# A nanobody on the helices of an archaeal thiamine-binding domain protein

Our target is an archaeal protein containing a thiamine-binding protein domain, and our binder is a nanobody, numbered sequentially along its chain. Every structure and outcome here is computed, and none has been confirmed by experiment.

Here is the target: MSVIIEFVIVPLGEISLSRYVAQVVKFLDKKGVKYTLTPMATIIEVPTLSEGLKIIEEAHELMFELGAKRVSTTIRIDDRRDKERKMEDKVKSVLEKVKEG

And here is the starting design: QVQLQESGGGLVQAGGSLRLSCAGSGRTSGFKFMAWFRQAPGKEREFVSSIRTDDDFLVYRDSVKGRFTIARDNAANAVYLQMNSLKPEDTAVYYCAAYDRSRGKKYWGQGTQVTVSS

The predicted pose of the binder on its target:
């Protein structure tokens, strides 16, 4: 079973955000987290909600490690427990329903 | 009550090496990360490197990657910065920092001067 979580972490008051985003990606890579970047957000796939929230908390804290003084984080959770779900399956399911109707 | 003390700074020729140490005293067991920042005259304090205490996740500023190595000693509540292939651009006061997540409080040392001559 898996949980899909979309998040945006913004270190407020910073002129250049690319350095911070790059470090979040490196952190996810080091942790072996399945992730996808979109223009608007980072999406992760994790075994449990607790693990996902811990990963996001650590990424949020990373902004302060790097010198940020205020951080805004937005999180959206899709926790489906009736069947296994992956990020690509979510998109496929929507596309199939568009064709039906 | 938490105090951080840096040491190991000094004057060194370009291409040389220095090892900075930062030792914590007081209630230091609750830190989530320890880090090095630096500040050159007339410039803003900038991030250099950090290490997390639970999983040892490492971060380096791009300009020091491959030349600097951060490490910590849990038993001594200390963090080190091995600085190799030093350049005049590395000249700055180096500050140790530690973050207590449970209290939301960041602690700073007094700084140690590093001067790299050409």
């Amino acid at each position: 079973m898996s949980v899909i979580i979309e998040f945006v972490i913004v270190p407020l008051g910073e002129i250049s955000l690319s350095r911070y985003v790059a470090q979040v990606v490196k952190f996810l890579d080091k942790k072996g987290v399945k992730y996808t970047l979109t223009p608007m957000a980072t999406i992760i796939e994790v075994p449990t909600l607790s693990e996902g929230l811990k990963i996001i908390e650590e990424a949020h804290e990373l902004m302060f490690e790097l010198g940020a003084k205020r951080v805004s984080t937005t999180i959206r959770i899709d926790d489906r427990r009736d069947k296994e779900r992956k990020m690509e399956d979510k998109v496929k399911s929507v596309l199939e329903k568009v064709k039906e109707g | 009550q938490v105090q951080l003390q840096e040491s190991g700074g000094g004057l060194v020729q370009a291409g040389g090496s220095l090892r900075l140490s930062c030792a914590g005293s007081g209630r230091t067991s609750g830190f989530k990360f320890m880090a090095w920042f630096r500040q050159a005259p007339g410039k803003e304090r900038e991030f250099v490197s950090s290490i997390r205490t639970d999983d040892d996740f490492l971060v380096y500023r791009d300009s020091v990657k491959g030349r600097f190595t951060i490490a910590r000693d849990n038993a001594a509540n200390a963090v080190y910065l091995q600085m190799n292939s030093l350049k005049p651009e590395d000249t700055a006061v180096y500050y140790c920092a530690a973050y207590d997540r449970s209290r939301g409080k960041k602690y700073w040392g007094q700084g140690t001067q590093v001067t790299v001559s050409s």

The nanobody lies across a mostly helical surface. In its CDR2 loop, Phe57 rests against the target's Lys26, Phe27, Lys30 and Leu62. Nearby, binder Arg52 forms salt bridges with target Glu58 and Glu65, while binder Ser50 and Phe33 also meet Glu65. Framework residues Phe37 and Phe47 cover the target's stretch from Glu65 to Gly67. Each mutant is built on the running best and compared with it.

## The aromatic residues and the acidic patch

We begin with F57W, Y99R and R101N. Binder Phe57 fills the patch around target Phe27, Tyr99 grazes target Glu61, and Arg101 pairs with target Glu58 and Glu61. According to the structural model, these substitutions decrease binding. No reliable pose emerges, so we keep the starting design. Tryptophan may be too bulky, or the Arg101 salt bridges may be missed.

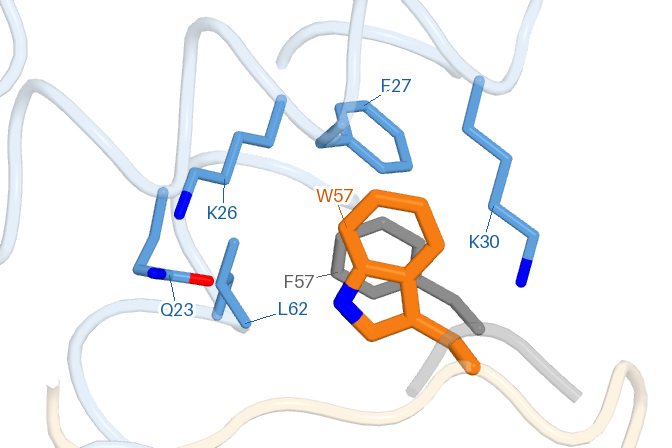
F57W beside target Lys26, Phe27, Lys30 and Leu62, with the old side chain gray, the new one orange and the target's residues blue. Each close-up shows one of several predicted models, with close polar atoms joined by dashes; the description keeps to bonds found in a majority of the models.

Now take F33Y and D56G. Binder Phe33 leans on target Glu65, and Asp56 just brushes target Lys30. Honestly, this mutant looks like an improvement in the prediction, and it becomes the running best. Both new residues keep the old contacts, while binder Arg101 loses its salt bridge to Glu58, so the contacts don't explain the gain.

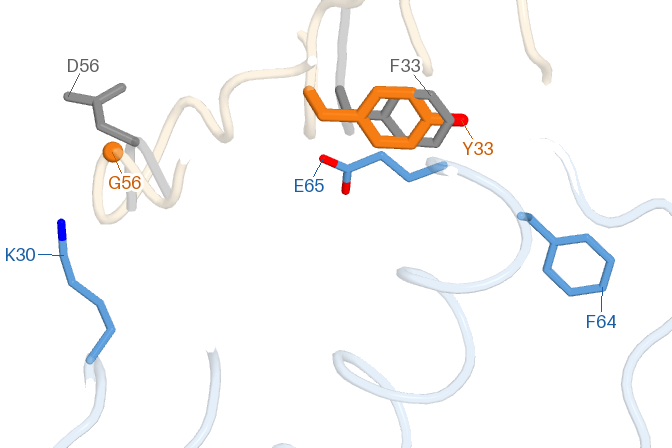
F33Y and D56G with target Lys30, Phe64 and Glu65.

Next come K32N and Y33R, where binder Lys32 pairs with target Glu58 and Tyr33 rests on Glu65. If they are introduced, the predicted verdict for binding is essentially no change, and we leave them behind. The pose shifts, Arg33 forms salt bridges with target Glu61 and Glu65, and Asn32 hardly reaches Glu58. The new charge pairs may be offset by the lost one and by lost framework packing on target Leu66 and Gly67.

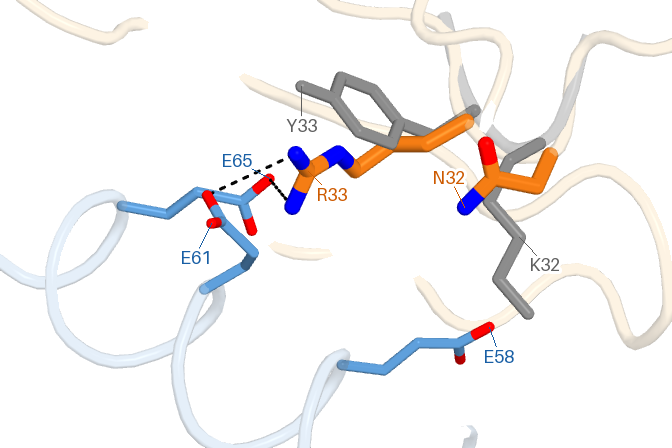
Y33R and K32N with target Glu58, Glu61 and Glu65, the old binder laid onto the new pose.

## CDR2 and its neighbours

Consider R52L, D54T, D55N and Y99L. Binder Arg52 bridges to target Glu65 and hydrogen-bonds to the Glu58 backbone. Asp54 sits near Glu58, Asp55 pairs with target Lys31, and Tyr99 grazes Glu61. Adding these substitutions should make predicted binding much weaker, and we discard them. The model cannot place the binder confidently. I suspect R52L, since leucine can make neither of arginine's polar interactions.

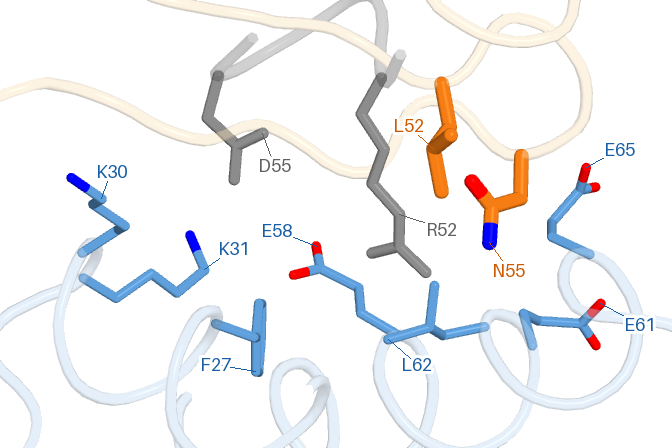
R52L and D55N with target Lys30, Lys31, Glu58, Leu62 and Glu65.

Now D54K, D55I, R101Q and G104R. Binder Asp54 faces the like charge of target Glu58, and Asp55 holds target Lys31 and the Lys30 backbone. Arg101 and Gly104 have no steady partners at this stage. According to the structural model, the set increases binding, and we carry it forward. Ile55 packs against target Phe27, Gln101 brushes Glu57, and Lys54 and Arg104 make no steady contact. Relieving repulsion and covering an aromatic ring plausibly outweigh the lost salt bridge, though no single substitution can take the credit.

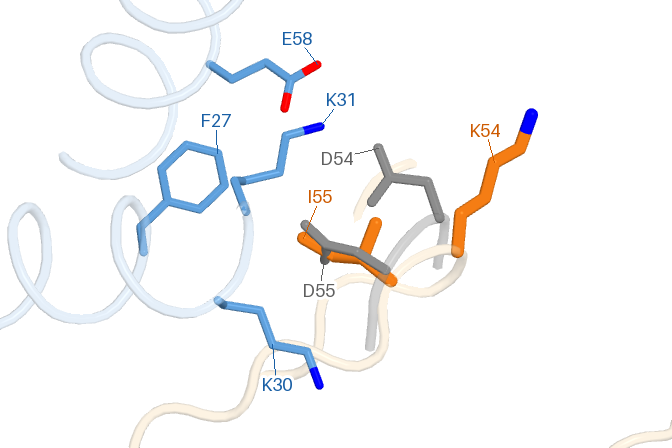
D55I and D54K with target Phe27, Lys30, Lys31 and Glu58.

With S50H and F57K, we change the binder's serine that hydrogen-bonds to target Glu65 and its ring on the Phe27 patch. Honestly, the modelled mutant looks like a large step backward, and the running best stands. There is no dependable pose. Histidine may crowd Glu65, and lysine would bring positive charge between target Lys26 and Lys30.

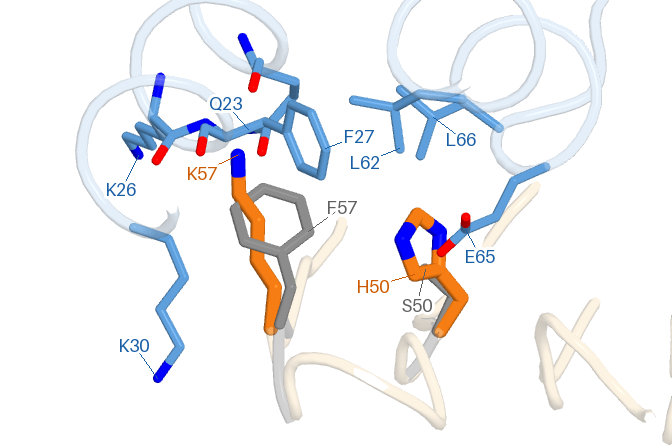
F57K and S50H with target Lys26, Phe27, Lys30 and Glu65, the mutant laid onto the earlier design's pose.

Next are Y33S, S50D and Y99S. Binder Tyr33 and Ser50 both contact target Glu65, and Tyr99 now packs on Glu61. If these are introduced, the predicted verdict is severe impairment, so we drop them. The pose becomes uncertain. Probably an aspartate beside Glu65 is repelled, and the two serines leave surface uncovered.

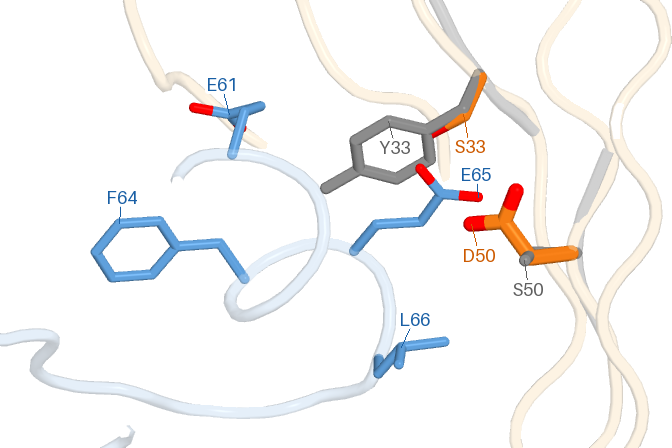
S50D and Y33S with target Glu61, Phe64, Glu65 and Leu66, the mutant laid onto the earlier design's pose.

Take R52Q, I55S, F57L and Y99T. Binder Arg52 holds target Glu65, Ile55 and Phe57 share Phe27, and Tyr99 lies against Glu61. Adding this set is expected to make binding far weaker, and it is not kept. No convincing complex forms. Every side chain gets smaller, so the likely cost is lost packing along with a lost salt bridge.

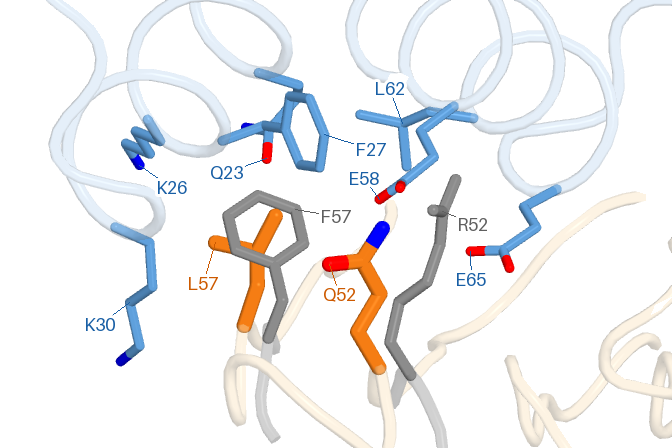
F57L and R52Q with target Phe27, Lys30, Glu58, Leu62 and Glu65.

Then we have Y33E, R52K, G56K and F57S. Binder Tyr33 and Arg52 meet target Glu65, Gly56 skims Lys30, and Phe57 covers its usual patch. According to the structural model, these substitutions sharply decrease binding, and we set them aside. With no trustworthy pose, we can only infer that acid near acid, lysine near lysine and the missing ring all hurt. Whether lysine alone could replace Arg52 remains open.

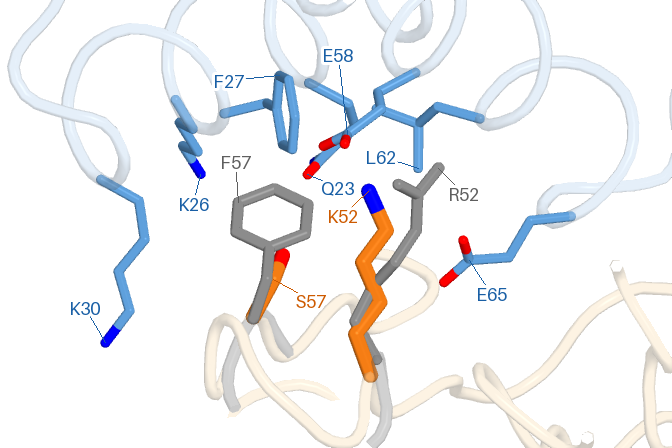
F57S and R52K with target Phe27, Lys30, Glu58, Leu62 and Glu65, the mutant laid onto the earlier design's pose.

Now Y33P and I55L, at binder residues that rest on target Glu65 and Phe27 respectively. Honestly, the predicted result looks like a step backward, so Tyr33 and Ile55 stay. Pro33 still touches Glu65, and Leu55 keeps Phe27 while also reaching Lys30 and Lys31. Those contacts don't account for the loss, although proline may strain CDR1 or cover less than tyrosine does.

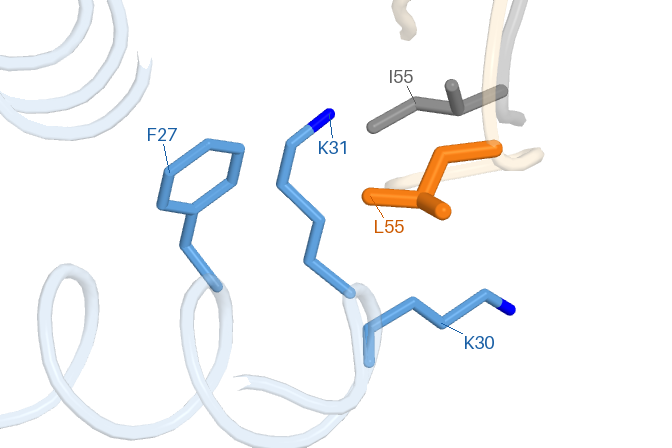
I55L with target Phe27, Lys30 and Lys31.

## The three loops and the rim of the site

Consider K32L, S102V and R103S. Binder Lys32 now only grazes target Glu58, and the two CDR3 residues have no steady partners. If these are introduced, the predicted verdict is improvement, and we have a new running best. Leu32 packs against target Glu61, and binder Arg104 gains a salt bridge to target Glu57. Val102 and Ser103 still make no steady contact, so they may act through the shape of the loop.

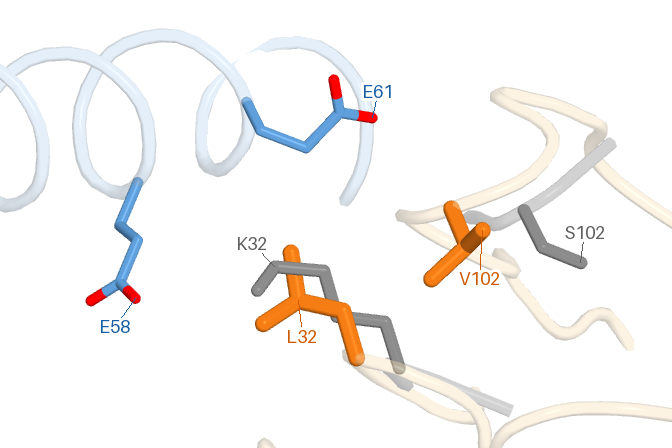
K32L and S102V with target Glu58 and Glu61.

Next, I51F and F57H. Binder Ile51 scarcely touches target Glu65, while Phe57 spans Lys26, Phe27, Lys30 and Leu62. Adding this pair should make modelled binding weaker, and we pass on it. Phe51 remains marginal. His57 gains a hydrogen bond to target Gln23 but lets go of Lys30 and Leu62. This patch seems to prefer a nonpolar ring, though I51F could contribute to the loss.

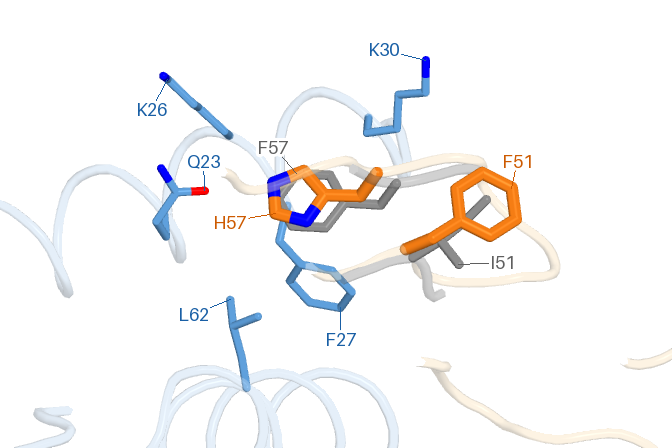
F57H and I51F with target Gln23, Lys26, Phe27, Lys30 and Leu62.

Now T53L, R104K and K106R. Binder Thr53 has no steady contact, Arg104 pairs with target Glu57, and Lys106 hydrogen-bonds to the backbone of target Phe64. According to the structural model, these substitutions increase binding, and all three go forward. Lys104 and Arg106 preserve those interactions, and Leu53 has no steady partner. Elsewhere, binder Tyr33 gains a hydrogen bond to target Glu61 and Ile55 packs on Lys30, which suggests a subtle reseating of the loops.

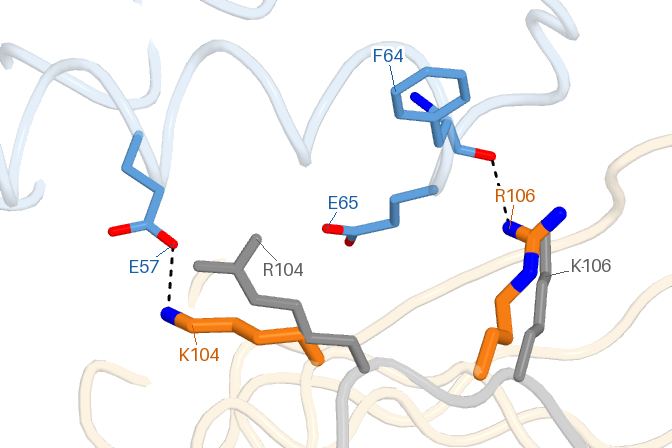
K106R and R104K with target Glu57, Phe64 and Glu65.

Take L32K, F57L and K104D. Binder Leu32 now lies on target Glu58, Phe57 occupies the Phe27 patch, and Lys104 pairs with Glu57. Honestly, in the model this looks like a major step backward, and we don't keep it. No reliable pose is found. Aspartate would turn attraction to Glu57 into repulsion, and leucine may underfill the space left by the ring.

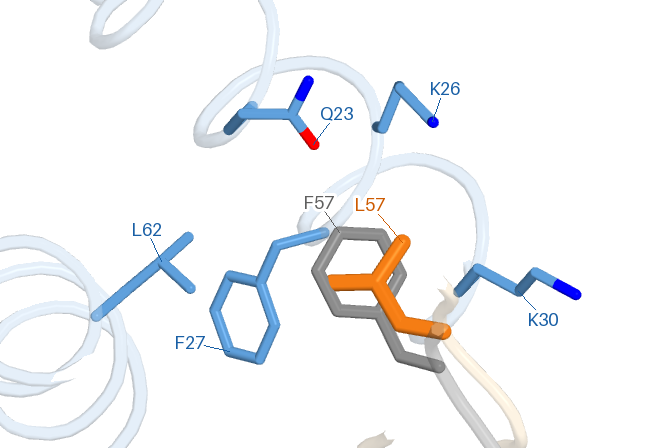
F57L with target Gln23, Lys26, Phe27, Lys30 and Leu62.

Then come Y33T, I55R and F57W. Binder Tyr33 engages target Glu61 and Glu65, while Ile55 and Phe57 both pack on Phe27 and Lys30. If these are introduced, the expected verdict is heavy impairment, and the running best stays. The model again settles on no clear pose. Arginine may be repelled by the target's lysines, tryptophan may crowd the patch, and threonine probably cannot span both glutamates.

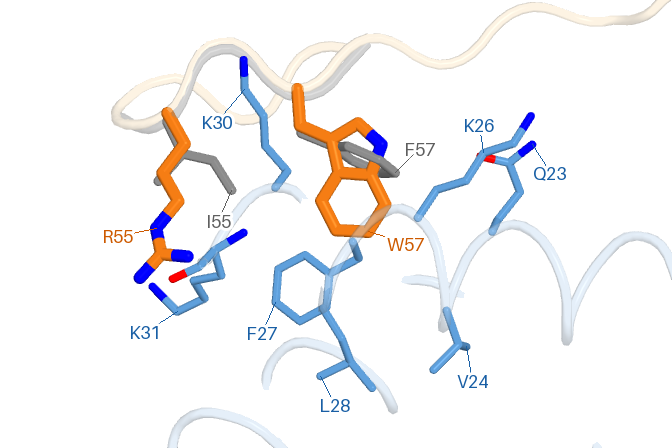
F57W and I55R with target Lys26, Phe27, Lys30 and Lys31, the mutant laid onto the earlier design's pose.

Now L32G and Y99N, where binder Leu32 rests on target Glu58 and Tyr99 on Glu61. Adding them should leave predicted binding about the same, so we keep the running best. Gly32 loses contact, and binder Tyr33 lets go of Glu61, but Asn99 hydrogen-bonds to that glutamate and Lys104 packs against it. The gains and losses may simply cancel.

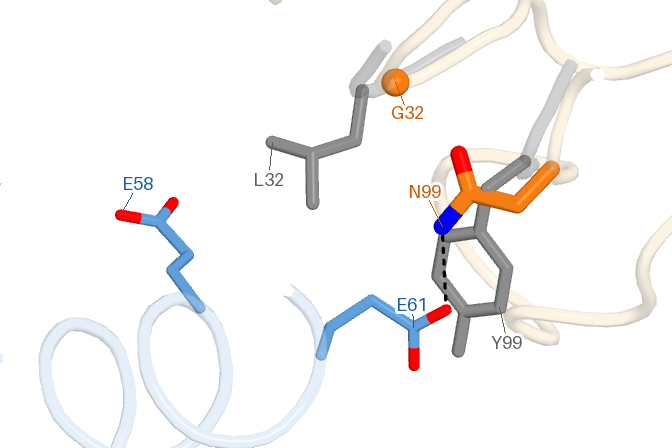
Y99N and L32G with target Glu58 and Glu61.

## The whole interface

The best design overall is the one completed by T53L, R104K and K106R. It has a confidently modelled interface and is predicted to bind far better than the starting design.

Here is its sequence: QVQLQESGGGLVQAGGSLRLSCAGSGRTSGFLYMAWFRQAPGKEREFVSSIRLKIGFLVYRDSVKGRFTIARDNAANAVYLQMNSLKPEDTAVYYCAAYDQVSKKRYWGQGTQVTVSS

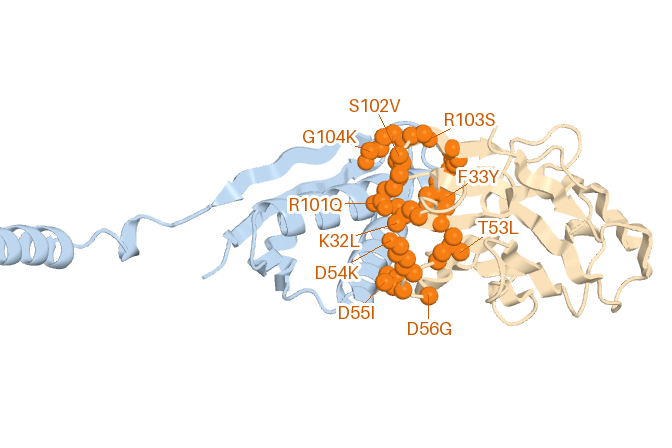
The whole final complex, with the target pale blue, the binder pale orange and side chains that differ from the start as orange spheres.

So what does this target want? Since substitutions always came in groups, each preference is an inference. On the patch around target Phe27 and Leu62, the predictions favor phenylalanine at binder position 57, with a nonpolar isoleucine at 55. Every mutant that replaced Phe57 fared worse. Around target Glu65, they favor Arg52 for its charge and backbone hydrogen bond, a small hydroxyl side chain at 50, and Tyr33, which also reaches Glu61. Framework Phe37, Phe47 and Val59 supply packing that was never varied.

At the rim, the predictions favor a positive residue at binder position 104 facing target Glu57, and one at 106 reaching the Phe64 backbone. Position 32 looks tolerant, and 99 can accept asparagine, at least alongside Gly32. They argue against acids facing the target's glutamates, positive charges at 55 to 57 beside its lysines, and trading the packing of Phe57 for a polar contact.